Nanobody substitutions against a Chitinivorax isomerase

The chemical problem at this site was to cover a surface on which leucines lie among serine, threonine, glutamine and glutamate, along a helical stretch that runs through a short loop into a strand. Burying nonpolar atoms there is favorable, but covering a polar group costs it its water. The target was 5-carboxymethyl-2-hydroxymuconate isomerase from Chitinivorax, possibly a single domain of it, and the binder was a 119-residue nanobody (VHH). All structures and outcomes here are a model's predictions, plausible but never checked by measurement.

Target sequence: MPHLILEYTANLHPHADRQALFHRLHETMMASGEFLLDEIKSRAICLDDYFVGAGGDHHAFAHLKIHMLDKRDGAVMARIAQSLLPVLSEAYQTALTSLQCQICVEVVPIRSDGYFKVVS

Starting nanobody: QVQLVESGGGLVQAGGSLRLSCAASGYTSGIKAVGWYRQAPGKERELVAGIIYDFDLPYYADSVKGRFTISRDNAKNTVYLQMNSLKPEDTAVYYCAANVRLDPTSLYWGQGTQVTVSS

Residues were numbered sequentially along each chain, with no antibody numbering scheme. Each step made one or more substitutions in the incumbent, the best design up to that point, and was judged against it.

At the start, the binder's CDR2 lay along the target's helical stretch, with I52, F55, L57 and Y59 covering residues between L85 and L96. Framework residue L47 rested on the target's T94 and T97. In CDR3, N99 hydrogen-bonded to the target where helix gives way to strand, and L107 lay against the target's S98.

Step 1. For the I52V variant, the predicted binding affinity improved. Valine, one carbon smaller than isoleucine, kept this CDR2 position in contact with the target's Q93 and L96. Elsewhere, the binder's A33 settled against the target's T97, while its L57 lost contact with Q93. The smaller branched side chain may have let the neighboring loops seat more comfortably. V52 was carried forward.

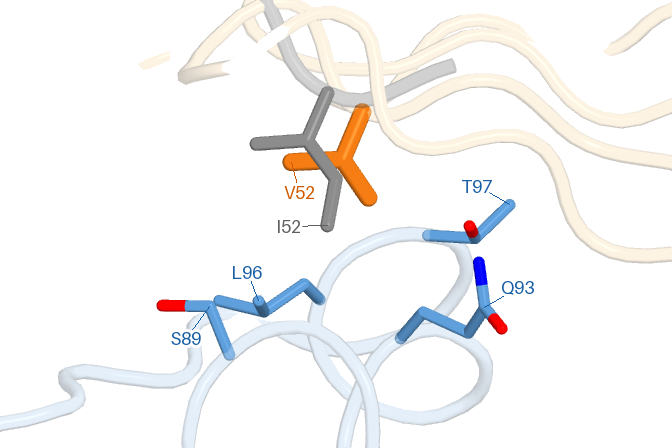
I52V near the target's S89, Q93, L96 and T97, with the old side chain in gray, the new one in orange and target residues in blue. The close-ups each come from a single predicted structure, whose polar contacts are dashed; the text follows the consensus of the predictions, so the two can differ.

Step 2. Note: N99R was expected to weaken the complex with the target greatly. In CDR3, the asparagine had hydrogen-bonded to the backbone of the target's L96, T97 and L99 and to Q100, while also resting on T97. With arginine, the model found no reliable binding arrangement. A long, charged side chain probably could not fit so close to the target's main chain, and the incumbent stayed.

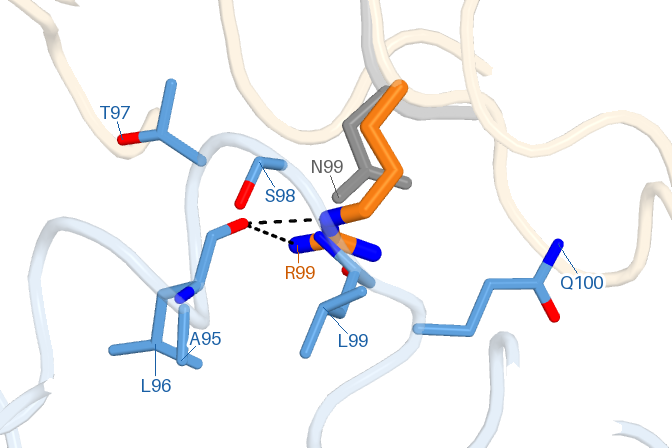
N99R beside the target's L96, T97, S98, L99 and Q100.

Step 3. As a variant of the incumbent, V52I/L57R/Y59H was predicted to be a far weaker binder. These CDR2 positions had covered the target's Q93 and L96 (from V52), S89 and E90 (from L57), and Q93 and T94 (from Y59). The variant could not be placed with confidence, although arginine might in principle have paired with E90. Isoleucine at 52 had been compatible with binding in the starting model, so suspicion fell mainly on the other two substitutions, which were not separated.

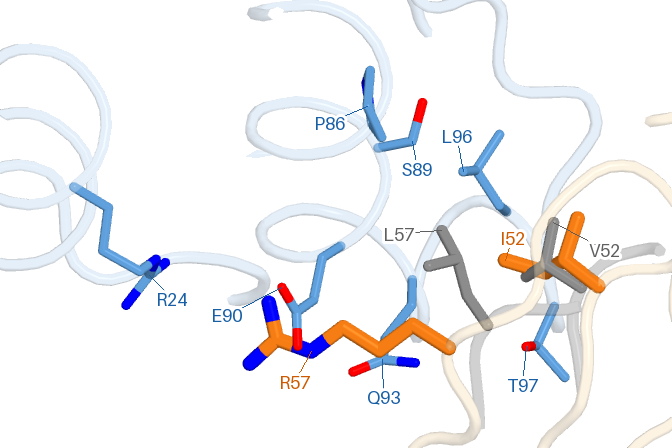
L57R and V52I laid onto the earlier design's pose, near the target's S89, E90, Q93 and L96.

Step 4. For V34T/T105S, the computed affinity rose. The binder's position 34 in CDR1 only grazed the target's T97, and position 105 in CDR3 only grazed Q100, both before and after. The binder's A33 lost its packing against T97. The contacts did not explain the gain, and neither substitution could be credited alone. Both entered the incumbent.

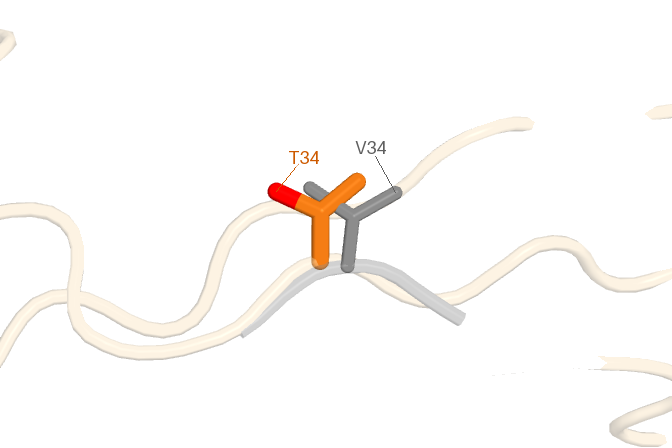
V34T, with no target residue close enough to be drawn.

Step 5. Note: F55M/V100L/S105G was expected to weaken the complex severely. The binder's F55 had by now spread across the target's L85, P86 and S89, whereas methionine lay against Q93 in a shifted pose. In CDR3, L100 lacked the backbone hydrogen bond that V100 had made to the target's Q100, and G105 only brushed the target's H58 and Q100. The binder's V52 also came off Q93, and its L57 off S89 and E90. Losing the flat ring may have unseated CDR2, but the CDR3 substitutions could have contributed. None was kept.

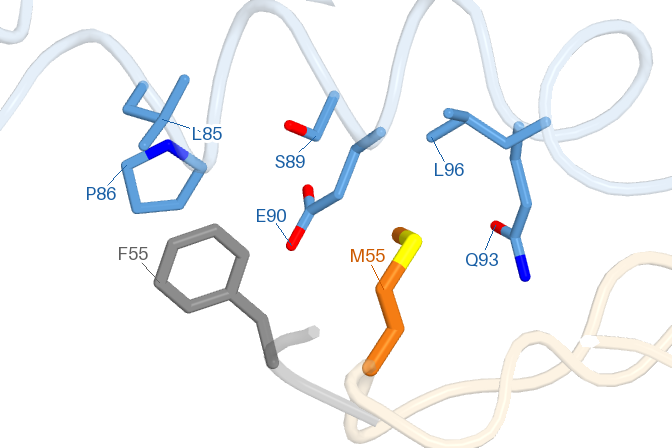
F55M with the target's L85, P86, S89, E90, Q93 and L96.

Step 6. As a variant of the incumbent, P58I was modelled as a stronger binder. This CDR2 residue hydrogen-bonded to the target's Q93 through its backbone, whether it was proline or isoleucine. The difference appeared next door, where the binder's L57 regained its contact with Q93. Removing the proline ring may have relaxed the main chain enough to seat that leucine better. I58 was carried forward.

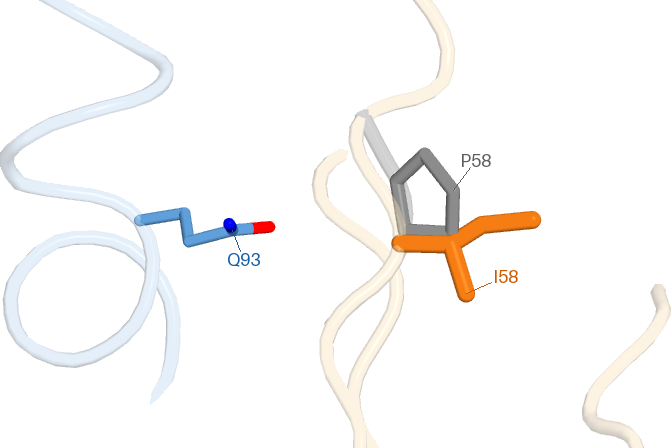
P58I beside the target's Q93.

Step 7. For K32R/L57T/S106N, the predicted affinity declined steeply, and no dependable pose emerged. The binder's K32 in CDR1 had only skimmed the target's Q100 and C101, and S106 in CDR3 had held no lasting contact at this stage. L57, by contrast, had covered the target's S89, E90 and Q93. A shorter, more polar threonine would be a poorer cover for that helical face, a plausible cause that this triple substitution did not isolate. The incumbent stood.

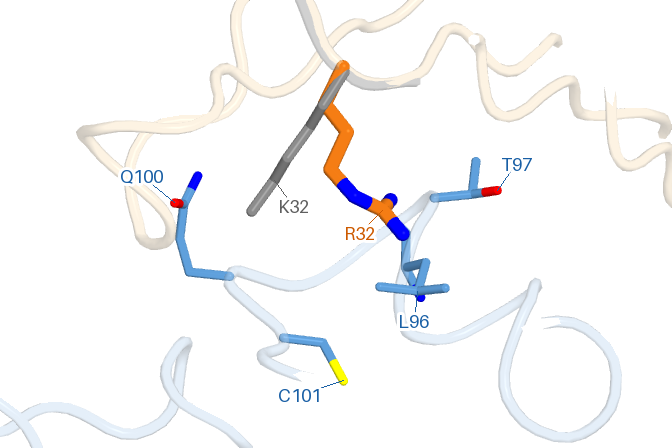
K32R laid onto the earlier design's pose, near the target's L96, T97, Q100 and C101.

Step 8. Note: V52Y was expected to leave the complex much weaker. Tyrosine still reached the target's L96 but lost the contact that valine had made with Q93. Together with step 1, this suggested a tight space against the helix, in which valine fitted best, isoleucine less well and an aromatic ring poorly. Valine stayed.

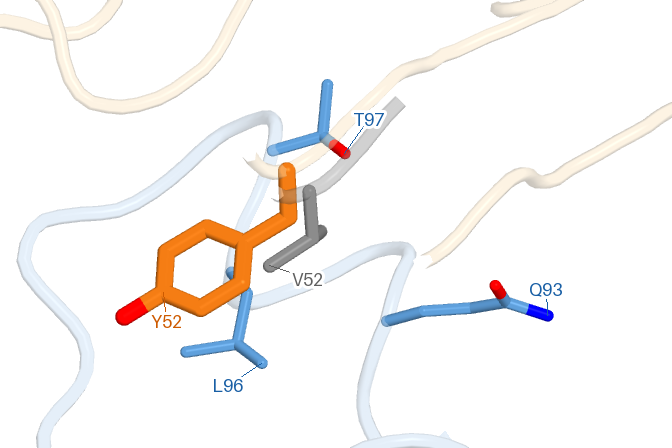
V52Y beside the target's Q93, L96 and T97.

Step 9. As a variant of the incumbent, F55Y was a far weaker binder in the model. Of the target's L85, P86 and S89, which phenylalanine had covered, tyrosine retained only L85, and the binder's V52 slipped off Q93. The only chemical difference was a hydroxyl. It probably found neither room nor a good partner on this largely nonpolar patch and displaced the ring. Phenylalanine was retained.

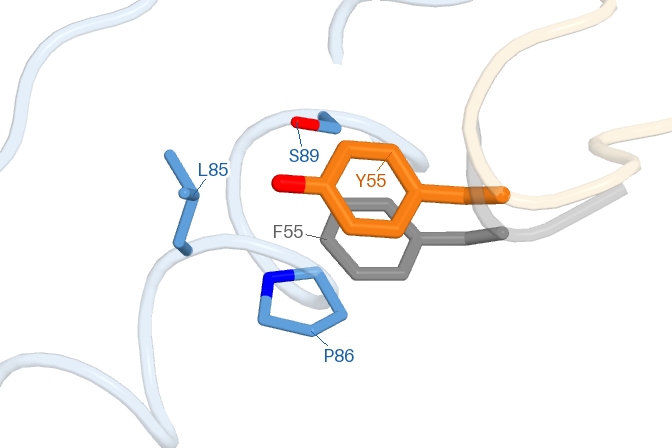
F55Y with the target's L85, P86 and S89.

Step 10. For the D103T variant, the predicted affinity held about steady. The CDR3 aspartate had made only glancing contact with the target's Q100, and threonine formed a hydrogen bond to it. A bond at the exposed edge of an interface often just replaces one to water, which may be why it brought no clear benefit. The substitution was not adopted.

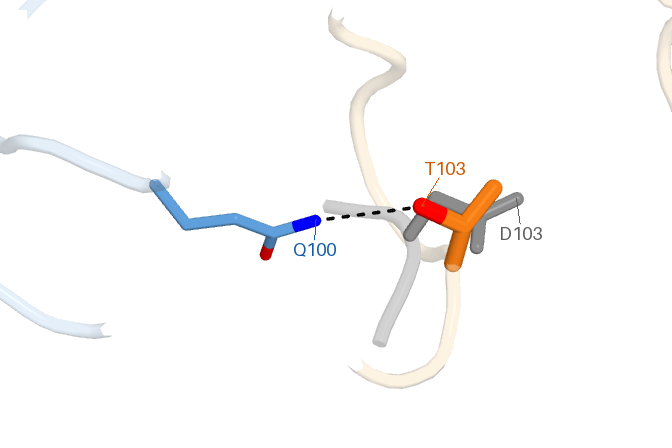
D103T beside the target's Q100.

Step 11. Note: L57S/N99I was expected to destabilize the complex badly. Serine removed most of the side chain that had lain over the target's S89, E90 and Q93. Isoleucine put a bulky, branched group where asparagine had bonded to the target's Q100 and the backbone of L96, T97 and L99. The model could not settle on a pose. With two central positions altered together, either could have been responsible, and both substitutions were dropped.

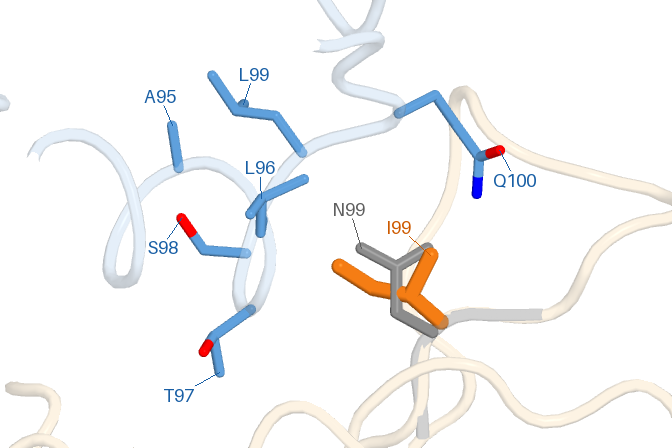
N99I laid onto the earlier design's pose, beside the target's L96, T97, S98, L99 and Q100.

Step 12. As a variant of the incumbent, L57I/V100N/S105D was predicted to bind far more weakly, with no trustworthy placement on the target. The binder's V100 and S105 had by then only light contact with the target's Q100, while L57 spanned S89, E90 and Q93. Isoleucine is as nonpolar as leucine but branches nearer the backbone, so shape may have mattered. The new polar groups in CDR3 could equally have disturbed that loop. The incumbent was unchanged.

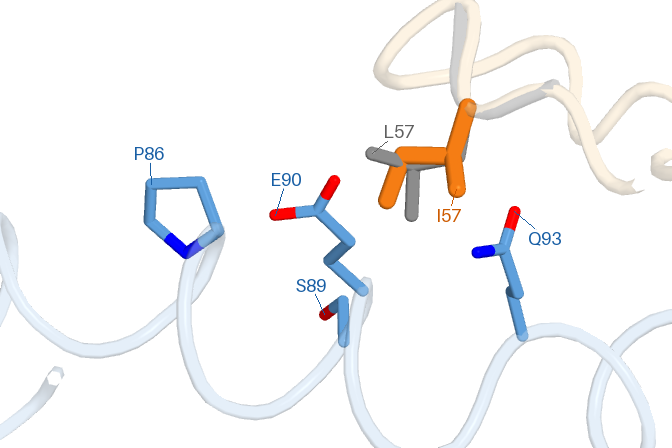
L57I laid onto the earlier design's pose, with the target's P86, S89, E90 and Q93.

Step 13. For G35D/I58F, the computed affinity fell sharply. The binder's G35 in CDR1 had just reached the target's T97, and I58 had bonded to Q93 through its backbone. The variant had no well-defined pose. Aspartate may have forced a charge into space that only glycine could occupy, though the larger ring at 58 could not be excluded as the cause. Neither was kept.

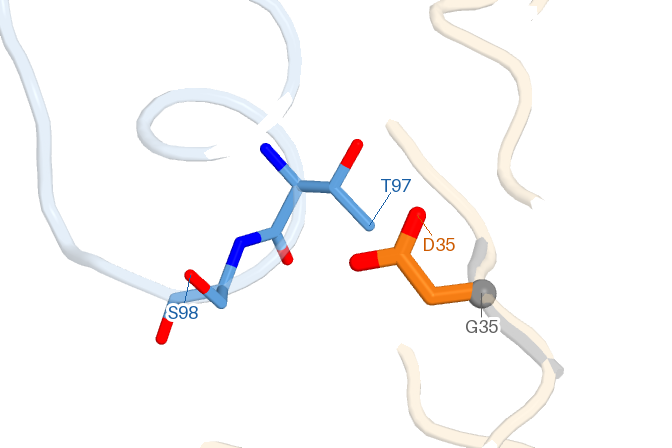
G35D laid onto the earlier design's pose, near the target's T97 and S98.

Step 14. Note: N99P was expected to leave the strength of the complex roughly unchanged. Proline still rested on the target's T97 but gave up all of the asparagine's hydrogen bonds, and the binder's L57 lost contact with Q93. Those bonds therefore appeared dispensable, perhaps because proline's rigidity compensated. Set beside arginine alone and isoleucine in combination, the result suggested that a compact shape mattered most at 99. Asparagine remained in the incumbent.

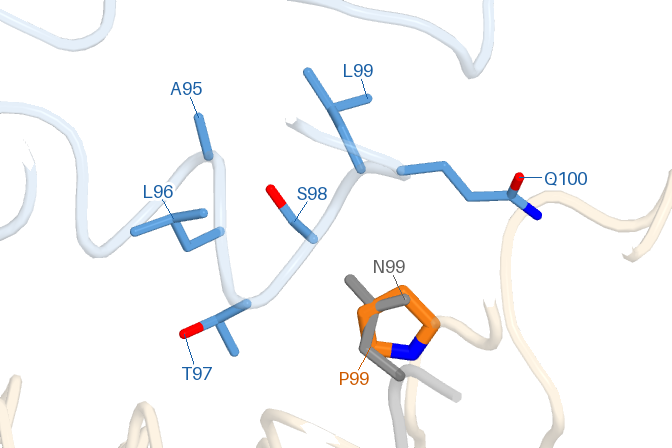
N99P beside the target's L96, T97, S98, L99 and Q100.

Step 15. As a variant of the incumbent, D54E/S106G was predicted to be about as effective a binder. Position 54 in CDR2 had no consistent contact with the target as either acid. In CDR3, glycine at 106 came just within reach of the target's Q100, where serine had made no persistent contact. Both positions seemed too peripheral to matter much, and the pair was not carried forward.

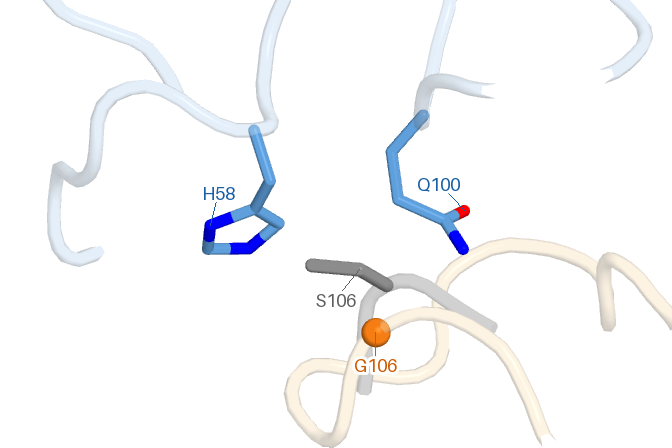
S106G near the target's H58 and Q100.

Step 16. For the S106D variant, the modelled affinity was essentially level. Unlike serine, the aspartate lightly touched the target's H58, but it formed no hydrogen bond or salt bridge. The charge probably stayed in water at the rim of the interface, at little cost or benefit. The incumbent kept its serine.

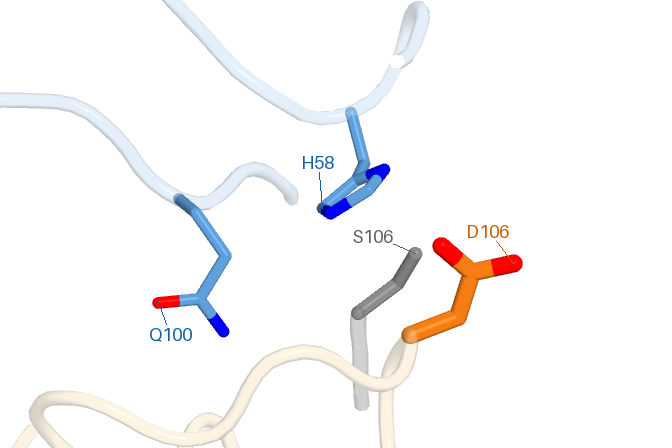
S106D near the target's H58 and Q100.

Step 17. Note: K32R/T34V/Y53F was expected to weaken the complex drastically, and the pose became uncertain. The binder's K32 had been in marginal contact with the target's Q100 and C101, and T34 with T97, while Y53 in CDR2 had no regular partner on the target. Such sparse contacts did not account for the loss. K32R had also been part of step 7, which made it a suspect, but it was never tried alone. All three were discarded.

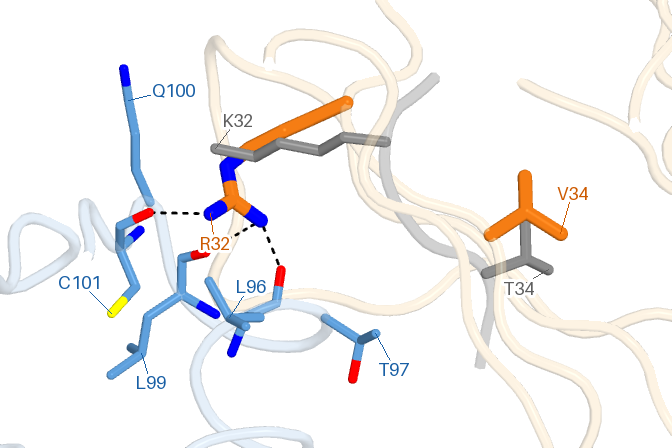
K32R and T34V near the target's L96, T97, L99, Q100 and C101.

Step 18. As a variant of the incumbent, A33M was computed to be a much weaker binder. The CDR1 alanine had sat just at the edge of contact with the target's L96 and T97, and with methionine the model gave no credible complex. The light contact had probably marked a gap only wide enough for a methyl group, so that a longer side chain held the surfaces apart. Alanine stayed.

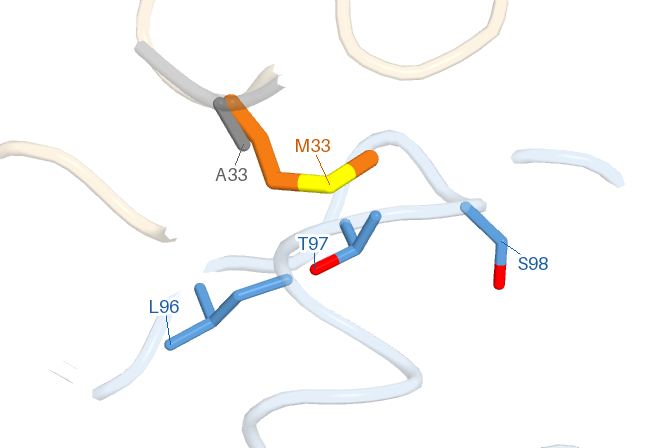
A33M laid onto the earlier design's pose, beside the target's L96, T97 and S98.

Step 19. For L102G/D103P/S106G, the predicted binding affinity improved. In CDR3, positions 102 and 103 gave up their faint contacts with the target's Q100, while G106 gained one. The binder's P104 lost a backbone hydrogen bond to the target's H58. These contacts offered no explanation for the gain. Glycine and proline may have favored a better loop shape, but no single substitution could be credited. This variant became the incumbent.

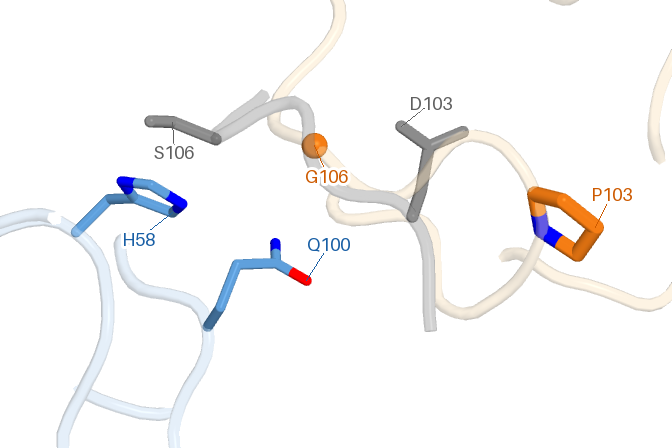
S106G and D103P near the target's H58 and Q100.

The design from step 19 was the best overall. It carried V34T/I52V/P58I/L102G/D103P/T105S/S106G, was predicted to bind far better than the starting nanobody, and had a confidently modelled interface.

Final nanobody: QVQLVESGGGLVQAGGSLRLSCAASGYTSGIKATGWYRQAPGKERELVAGIVYDFDLIYYADSVKGRFTISRDNAKNTVYLQMNSLKPEDTAVYYCAANVRGPPSGLYWGQGTQVTVSS

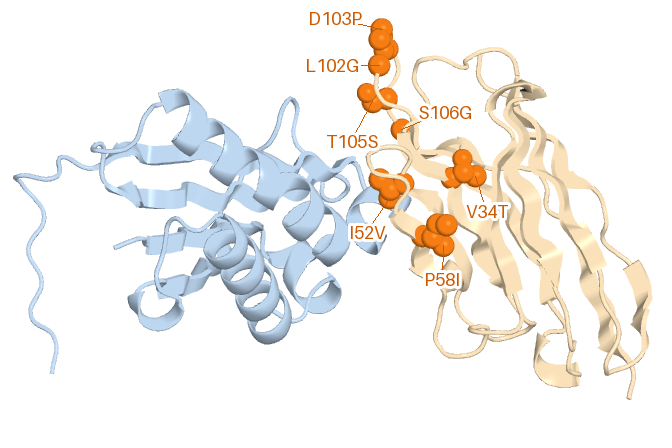
The whole final complex, with the target in pale blue, the binder in pale orange and the side chains that differ from the start as orange spheres.

The predictions favored a binder that covered the target's helical stretch with closely fitted, mostly nonpolar side chains. They preferred phenylalanine at 55 over the target's L85, P86 and S89, and a small branched valine at 52 against Q93 and L96. Leucine at 57 covered S89, E90 and Q93, and every variant that replaced it fared badly, though always with other substitutions present. Beside it, isoleucine at 58 did better than proline. The binder's Y59 on Q93 and T94, L47 on T94 and T97, and L107 on S98 also carried the final interface, but none was varied alone.

Around the target's T97, the predictions favored compact residues: alanine at 33, and at 99 either asparagine, which bonded to the target's backbone, or proline. They argued against long side chains at 33 or 99, an aromatic ring at 52 and a ring hydroxyl at 55. The binder's positions 102 to 106 had more latitude, but new polar contacts from there to the target's Q100 or H58 brought no predicted gain, and the substitutions that helped there added none.